# Fitting a helical minibinder to a VCBS repeat-containing protein

The site on this VCBS repeat-containing protein from Alphaproteobacteria poses a problem of mixed chemistry. Hydrophobic side chains, charged groups and backbone hydrogen-bonding groups lie close together on its strands and loops. A binder has to cover nonpolar surface while paying for any polar group it takes away from water.

Target sequence: MQPALGFAVILVLTAPAHARSDIATDLVNLEIAEGCGKAGGRIEPAAAIERDLTGDGLADLVISHEGISCAGGGESSFCGQLCSIKFFVRRGERLELDHELLGRGMTVGAGAIPPINMYAAGGRPGAVKWNGTTFAPANQSARARRGSGP

Starting 92-residue minibinder: NPPPLPPGFDEILDDIARIFGLDRDFLLRMFQRRARRNRGRNSRDEYEEYFEALEKLLRLLLENFDQYEEYPRNPDFRRRFERFERRLERLR

Backbone model:
Amino acid sequence: MQPALGFAVILVLTAPAHARSDIATDLVNLEIAEGCGKAGGRIEPAAAIERDLTGDGLADLVISHEGISCAGGGESSFCGQLCSIKFFVRRGERLELDHELLGRGMTVGAGAIPPINMYAAGGRPGAVKWNGTTFAPANQSARARRGSGP
Amino acid sequence: NPPPLPPGFDEILDDIARIFGLDRDFLLRMFQRRARRNRGRNSRDEYEEYFEALEKLLRLLLENFDQYEEYPRNPDFRRRFERFERRLERLR
């Protein structure tokens, strides 16, 4: 008899806070090197989100340069009035760059295919979401202006 | 001060900054970093790499413009953008 099964099961089912996969870590380090140069830097956990974003059960990656702090001080070279936000999609054993936007305040929402929220030039809120082919606008400004895709 | 740009690119960046309400130094940094990244990868001549970097920057800004609806029905923007595309083709 195990009256504490719920607690023990929860501990087994809830993985501890986990470091990024090796491939995601490599991409984050490349973005830090691009933004900070040889001095290097760090990235806040909230700025590198490894998670299924496309609904296919495979973890993808979003990196926001707003969360990068360079070792010599200051922010990433890809960050200022707006910051580079890059979306990588898992394809087999690789994470491939699918899309890049400029924004600030990036957050990843809830759901199987979550919206990725941000503020753009002028401080207006916006969001993108996987549409089956690429990351595309998800709010009222999302009028399917991306050409031939679905 | 940022390094000098190829002929014609200064005016284009100034126009982009004015149209999108962005700081010119920010645009210059984004442009220069993209040009440098392309150069190290492709072995293309320097002029074409600047042109590609500018084109990619414009695509990024257009994506953000559509999301923000700041210019939802601005015929002056469309006309100015078409002029930029023509200017980009002449630089090539």
């Amino acid at each position: 008899m195990q009256p504490a099964l719920g607690f023990a099961v929860i501990l087994v089912l809830t993985a501890p806070a986990h470091a990024r996969s090796d491939i995601a870590t490599d991409l984050v380090n490349l973005e830090i090197a691009e933004g900070c140069g040889k001095a290097g830097g760090r990235i806040e956990p909230a700025a590198a989100i490894e998670r299924d974003l496309t609904g296919d059960g495979l973890a993808d990656l979003v990196i926001s340069h707003e969360g990068i702090s360079c070792a010599g001080g200051g922010e990433s070279s890809f960050c200022g009035q707006l910051c580079s936000i890059k979306f990588f999609v898992r394809r087999g054993e690789r994470l491939e760059l699918d899309h890049e936007l400029l924004g600030r305040g990036m957050t990843v929402g809830a759901g199987a295919i979550p919206p990725i929220n941000m503020y753009a030039a002028g401080g207006r809120p916006g969001a993108v979401k996987w549409n089956g082919t690429t990351f595309a606008p998800a709010n009222q400004s999302a009028r399917a202006r991306r050409g031939s895709g679905p | 001060n940022p390094p000098p740009l190829p002929p014609g690119f200064d005016e284009i960046l100034d126009d982009i900054a004015r149209i999108f309400g962005l700081d010119r130094d920010f645009l210059l940094r984004m442009f220069q970093r993209r040009a440098r990244r392309n150069r190290g990868r492709n072995s293309r001549d320097e002029y074409e790499e600047y042109f590609e970097a500018l084109e990619k920057l414009l695509r990024l800004l257009l994506e953000n413009f559509d999301q923000y609806e700041e210019y939802p029905r601005n015929p002056d923007f469309r006309r100015r953008f078409e002029r930029f595309e023509r200017r980009l083709e002449r630089l090539r």

All structures and effects were computed by comparing modelled interfaces; none was measured. Each variant was made from the best design at that point, called the parent, and compared with it. Mutations always refer to the binder.

At the start, the binder's loop at residues 21–23 and its helix 2 lay against the target's Ser77–Leu82 loop, with arginines reaching to target glutamates. Binder helix 3 crossed the target's strands, from His99–Leu102 toward Tyr119 and Ala120.

## The rim and the Ser77–Leu82 loop

D66E made no appreciable predicted difference, and the parent was retained. Asp66, on helix 3, had only grazed target Arg143, and the longer glutamate found no lasting partner. Binder Phe26 picked up a contact with target Cys79, without evident benefit.

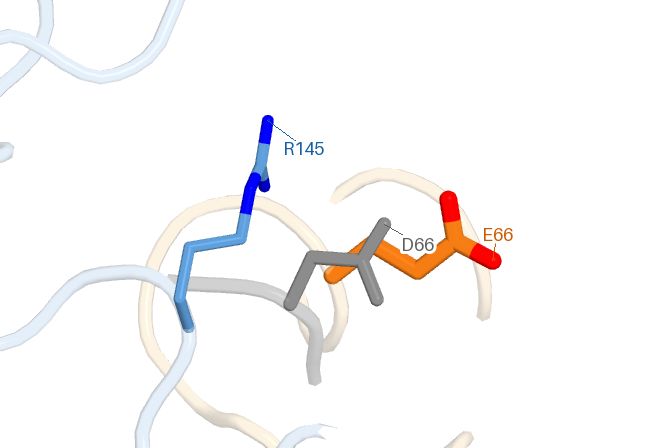
D66E near target Arg145, with the old side chain gray, the new one orange and target residues blue, as in all close-ups. Here and below, any dashes link polar atoms that lie close in one sampled model; the description keeps to bonds found in a majority of the models.

D23K was likewise neutral in the prediction and was not kept. Loop residue 23 hydrogen-bonded to target Gln81 through its backbone, which may explain why reversing its charge was tolerated. Lysine added packing against Gln81, while binder Arg37 lost its salt bridge to target Glu34.

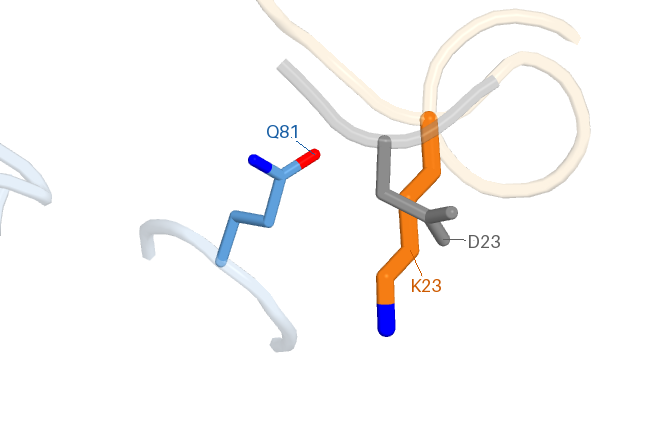
D23K beside target Gln81.

Combining L22Q, F26Y, R29A and R34T gave a predicted loss, so the parent stood. Leu22 had rested on target Gln81, and Phe26 on Gly80, Gln81 and Leu82. Arg29 had brushed the same target loop, and Arg34 had paired with target Glu100. The variant could not be placed with confidence. Making two hydrophobic contacts more polar while removing a salt bridge was plausibly costly, but the mutations could not be judged separately.

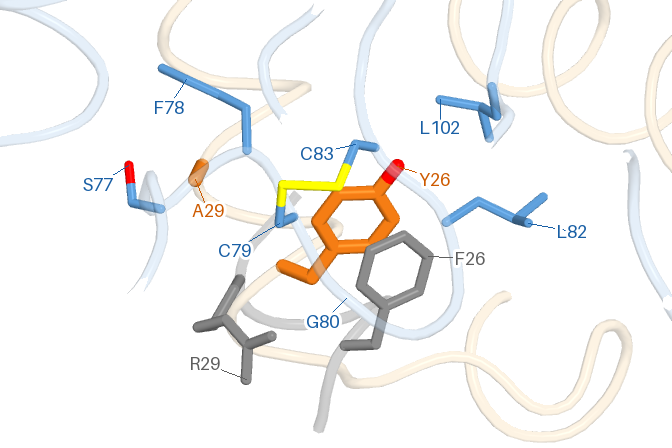
F26Y and R29A with target Ser77–Gly80, Leu82, Cys83 and Leu102.

## Along helices 2 and 3

Y68W left the prediction about level and was set aside. Tyr68, at the end of helix 3, had hydrogen-bonded to the backbone of target Leu102 and packed against Tyr119, Ala120 and Arg124. Tryptophan gave up that bond and lay on target Met118, Ala120 and Gly126. The position apparently had room for a larger ring and did not depend on the hydroxyl.

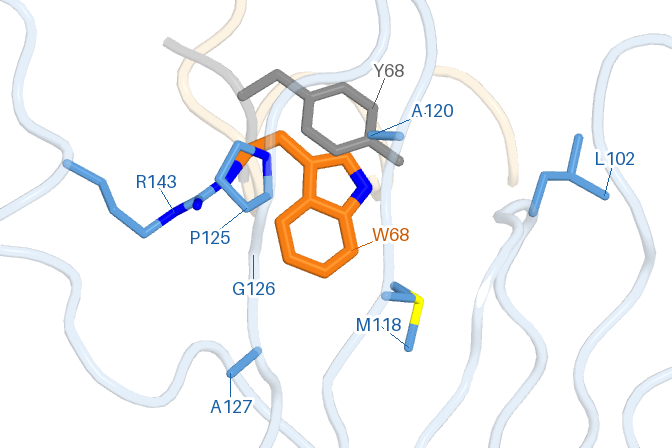
Y68W among target Leu102, Met118, Ala120 and Pro125–Ala127.

R33Q brought neither a predicted gain nor a loss, and the parent stayed. In this pose, Arg33 on helix 2 lay against target Ser77 and Phe78 without forming a salt bridge. Glutamine preserved the Phe78 contact, which seemed sufficient here.

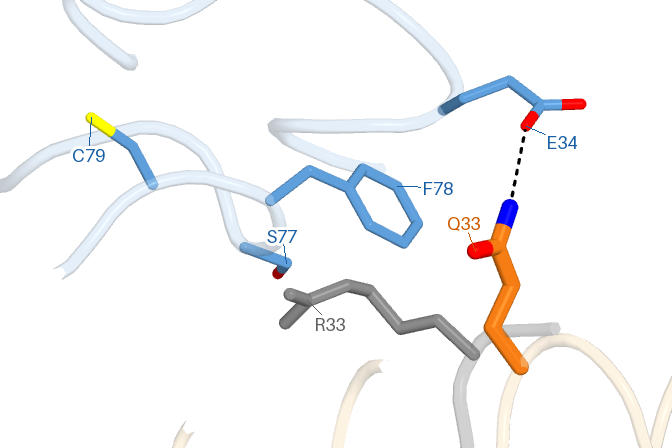
R33Q with target Glu34 and Ser77–Cys79.

Together, D23E and R37H were predicted to change little and were not adopted. Glu23 kept the backbone bond to target Gln81 and added packing. On helix 2, Arg37 had paired with target Glu34 but also sat near the positive Lys86, whereas histidine made no steady contact. Losing an attraction and a repulsion together may have roughly cancelled.

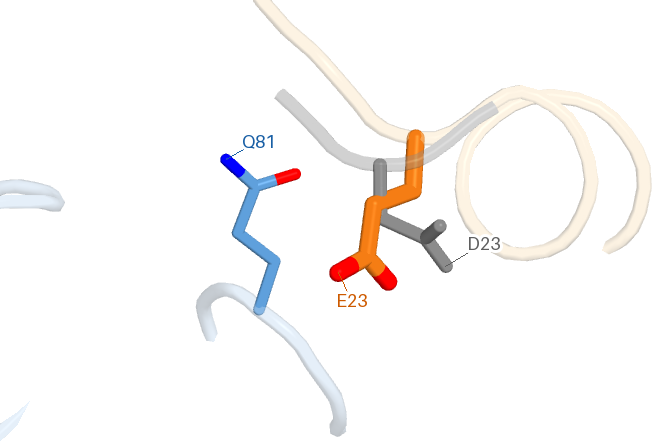
D23E beside target Gln81.

The pair N64Q and F65V also came out even in the prediction, leaving the parent in place. Asn64, on helix 3, had packed against target Leu102. Glutamine additionally reached Leu101 and hydrogen-bonded to the Leu102 backbone, and binder Leu22 gained a contact with target Leu82. Neither residue at position 65 engaged the target consistently. The extra contacts brought no net advantage.

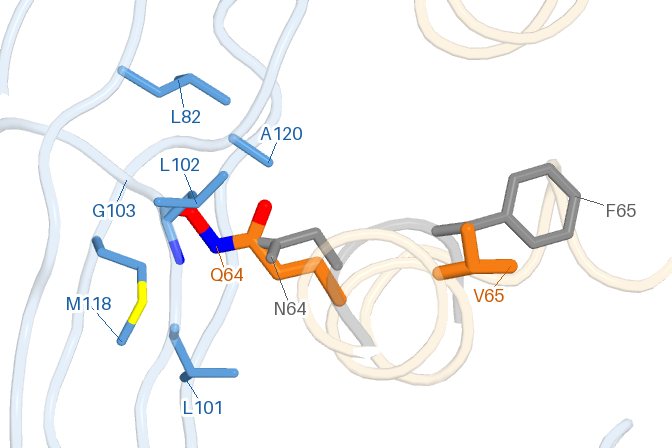
N64Q and F65V with target Leu82, Leu101–Gly103, Met118 and Ala120.

Y68F with E70G produced a predicted gain and became the parent. Without the hydroxyl, the ring at 68 lost its bond to target Leu102 and settled against Leu101, Met118, Ala120, Gly126 and Val128, a largely nonpolar surface suited to phenylalanine. Binder Gln67 gained a hydrogen bond to the backbone of target Phe135. Loop residue Glu70 had only skimmed target Arg124, and glycine made no steady contact. Better ring packing was a plausible cause, though neither mutation was tested alone.

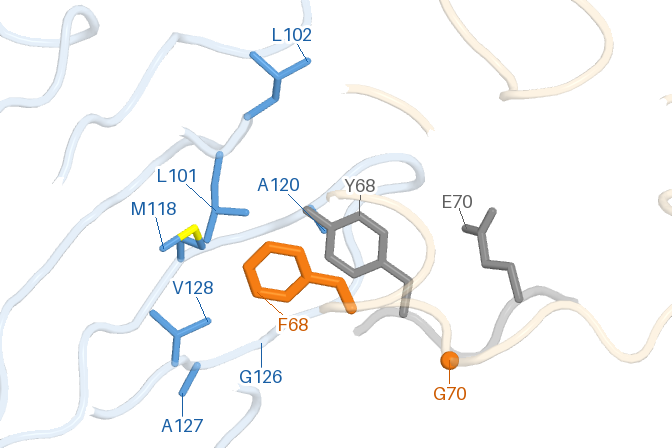
Y68F and E70G with target Leu101, Leu102, Met118, Ala120 and Gly126–Val128.

## Phe78 and the His99–Leu102 strand

A large predicted loss followed L22S with R29E, and both were discarded. In this parent, Leu22 lightly touched target Gln81, Leu82 and Ala121, while Arg29 on helix 2 hydrogen-bonded to the backbone of target Cys79. No reliable pose emerged for the variant. Glutamate cannot donate a hydrogen bond as arginine does, and serine removes hydrophobic bulk that may also have supported the binder's fold. Either could have contributed.

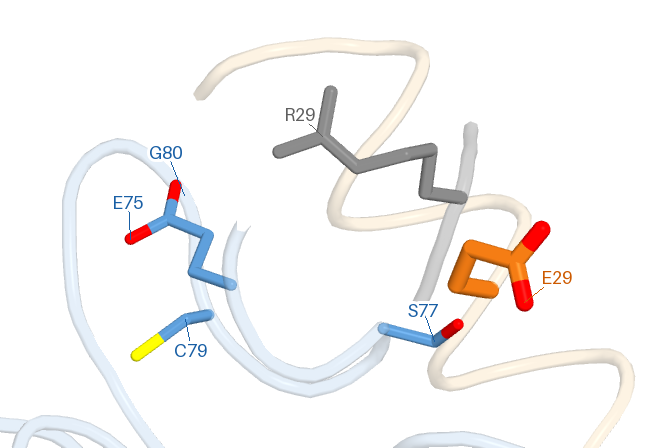
R29E with target Glu75, Ser77, Cys79 and Gly80.

Y47H, L60M, E63F and R78Q together yielded a predicted gain, and all were carried forward. Binder positions 47 and 78 had no steady target contact before or after. On helix 3, Met60 covered target Glu100 and Leu102 as leucine had. Glu63 had packed against and hydrogen-bonded to target His99, whereas Phe63 spread across His99, Leu101, Ala136 and Pro137. Trading a charge for a ring probably suited this hydrophobic patch, but it was not tested separately.

The pose also shifted. Binder Phe26 moved from target Gly80 and Gln81 onto Phe78 and Leu102. Binder Arg29 bonded to the backbone of target Ser77, and Arg33 lost a bond to the backbone of target Glu34.

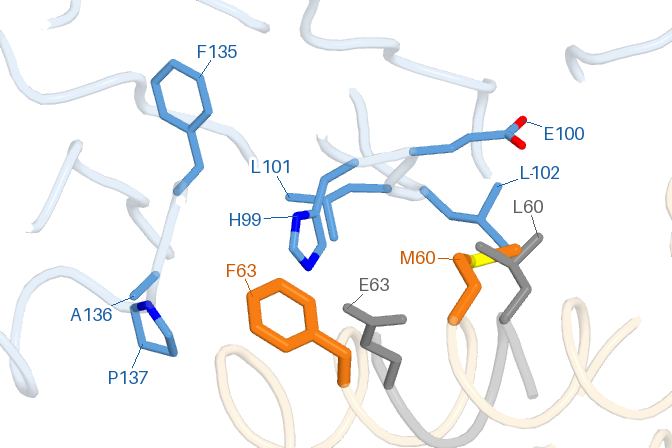
E63F and L60M with target His99–Leu102 and Phe135–Pro137.

The combination of G21L, F26Q, M30L and R33F registered a predicted loss and was dropped. Position 21 remained at the fringe of target Gln81, and Leu30 kept methionine's contacts with target Phe78 and Leu102. Gln26 hydrogen-bonded to the backbone of target Phe78 and Leu82 but lost the ring's packing on Leu102.

Arg33 had by now formed salt bridges with target Glu31, Glu34 and Glu100, despite the nearby Lys86, and Phe33 retained only the Phe78 contact. Binder Arg36 picked up target Glu34, but the Asp23 bond to target Gln81 and the Met60 contact with target Glu100 disappeared. The new polar contacts apparently did not make up for the lost packing and charge pairing.

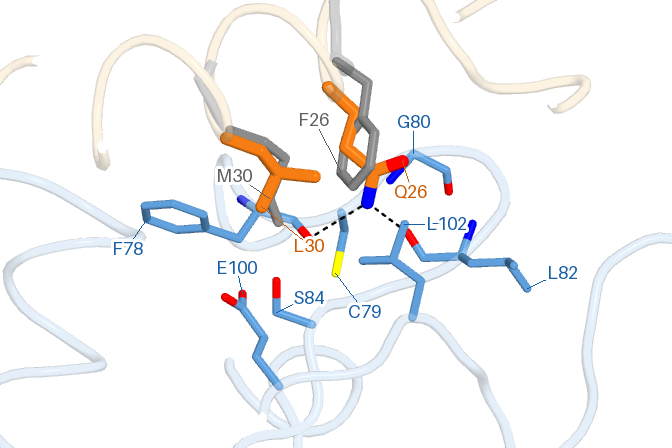
F26Q and M30L with target Phe78–Gly80, Leu82, Ser84, Glu100 and Leu102.

M60H with N64R caused a large predicted loss, and the parent was kept. Met60 had lain on target Glu100 and Leu102, while Asn64 packed against Leu101 and Leu102 and bonded to the latter's backbone. The variant's placement was too uncertain to read contacts from. A polar ring and a long cation may have fitted poorly against these leucines.

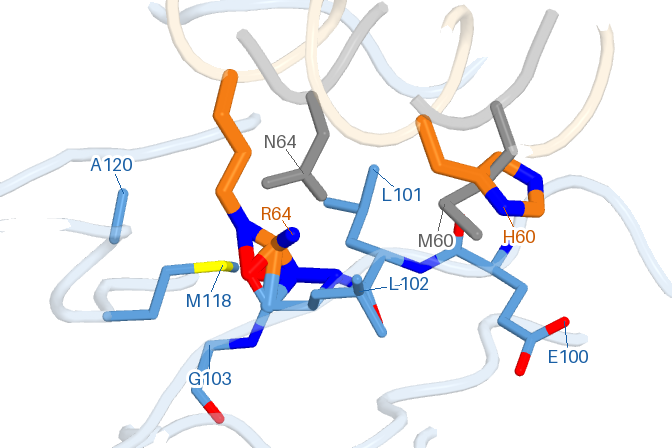
N64R and M60H with target Glu100–Gly103, Met118 and Ala120.

## Around the end of helix 3

E69G, on its own, gave a predicted gain and became the parent. Glu69, in the loop after helix 3, had formed a salt bridge with target Arg124, and glycine made no steady contact. Binder Gln67 gained packing on target Met118, while Asp23 lost its bond to target Gln81. These contacts did not readily explain the gain. A more flexible loop may have let the helix end settle better.

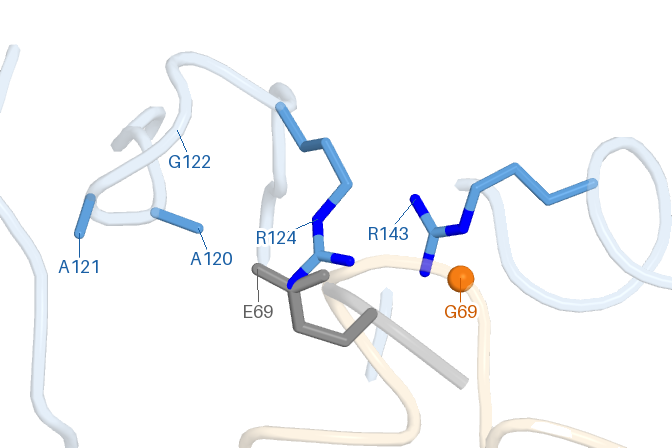
E69G near target Ala120–Gly122, Arg124 and Arg143.

L22N, R33Q, L61I and G69L amounted to a large predicted loss, and none was retained. Leu22 had packed on target Leu102, which asparagine scarcely reached. Gln33 kept target Phe78 and hydrogen-bonded to Glu34, but gave up all of arginine's salt bridges. Ile61 lost a faint contact with target Leu102, and Leu69 only grazed target Ala121 and Arg124. Contacts from binder Gln67 to target Met118 and binder Phe68 to target Tyr119 also vanished.

R33Q had been neutral earlier, when the arginine formed no salt bridges. It may have cost more in the shifted pose, although the accompanying mutations left that unresolved.

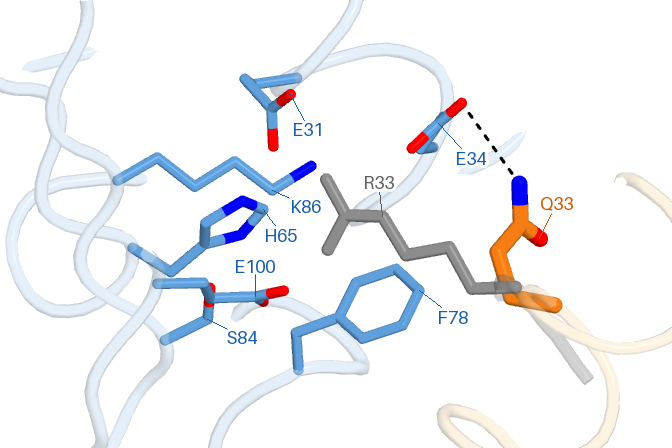
R33Q with target Glu31, Glu34, His65, Phe78, Ser84, Lys86 and Glu100.

With Q67V came a predicted gain, and the mutation was adopted. Gln67 had packed against target Met118 and Pro137. Valine kept Pro137 and exchanged Met118 for Leu101, Gly126 and Val128. As this was the only mutation, the gain could be assigned to it, probably because a compact hydrocarbon fitted this nonpolar surface without burying an amide.

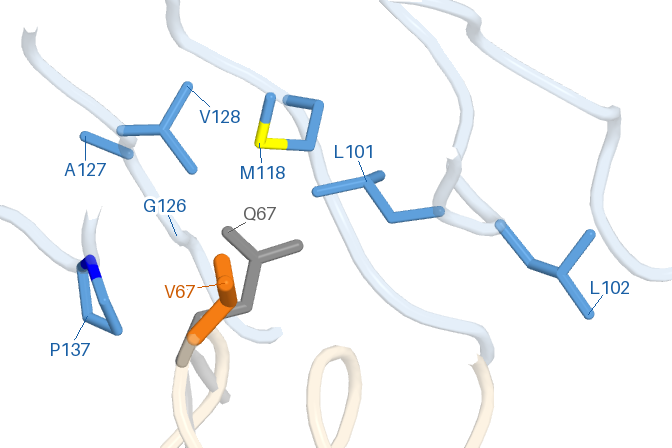
Q67V with target Leu101, Leu102, Met118, Gly126–Val128 and Pro137.

R34Y, M60F, F63E and F68L resulted in a large predicted loss and were not kept. Tyr34 lost arginine's salt bridge to target Glu100, and Phe60 touched Glu100 but no longer Leu101 or Leu102. Glu63 kept none of the ring's contacts with target His99, Leu101, Val128 and Pro137. Leu68 held target Met118 and Ala120 but lost Tyr119, Pro125 and Gly126.

The pose shifted, separating binder Phe26 from target Cys79 and binder Arg33 from target Glu31. Reduced hydrophobic coverage was a likely cause, though no single mutation could be blamed.

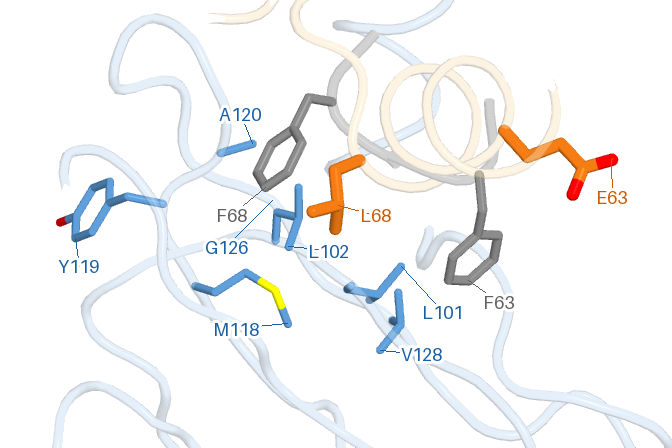
F68L and F63E with target Leu101, Leu102, Met118–Ala120, Gly126 and Val128.

## The whole interface

The best design was the parent produced by Q67V, carrying Y47H, L60M, E63F, Q67V, Y68F, E69G, E70G and R78Q. It showed a large predicted gain over the start, with a confidently modelled interface.

Final sequence: NPPPLPPGFDEILDDIARIFGLDRDFLLRMFQRRARRNRGRNSRDEHEEYFEALEKLLRMLLFNFDVFGGYPRNPDFQRRFERFERRLERLR

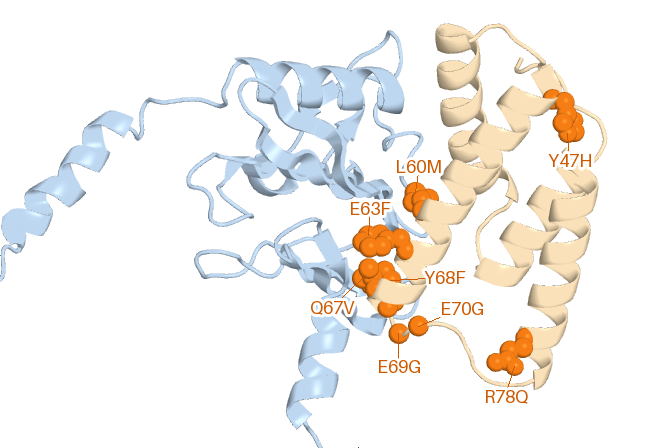
The final complex, with the target pale blue, the binder pale orange and side chains that differ from the start shown as orange spheres.

The predictions favored a hydrophobic face on binder helix 3. Met60 covered target Glu100–Leu102, Phe63 and Val67 shared Leu101, Val128 and Pro137, and Phe68 lay across Met118–Ala120, Pro125 and Gly126. That pattern called for a flexible nonpolar chain at 60, aromatic rings at 63 and 68, and a small hydrophobe at 67. An amide at 64 supplied a bond to the target's Leu102 backbone, and glycine was favored over glutamate at 69. Only the preferences at 67 and 69 were isolated by single mutations.

On the other side, the predictions favored keeping binder Leu22, Phe26 and Met30 as nonpolar cover for target Phe78, Cys79 and Leu102. They also favored keeping Arg29 by the backbone of the target loop, and Arg33 and Arg34 facing the target's Glu31, Glu34 and Glu100 cluster. Binder positions 23, 37 and 66 tolerated the changes tried.

The combinations to avoid, as predicted, included those that made binder 22 or 26 more polar, put an acid at 29, or placed bulky polar groups at 60 and 64. Stripping the rings from 63 and 68 was also part of a large predicted loss. Added hydrogen bonds and salt bridges were a poor guide on their own, and close nonpolar packing on the target's strands more often accompanied a predicted gain.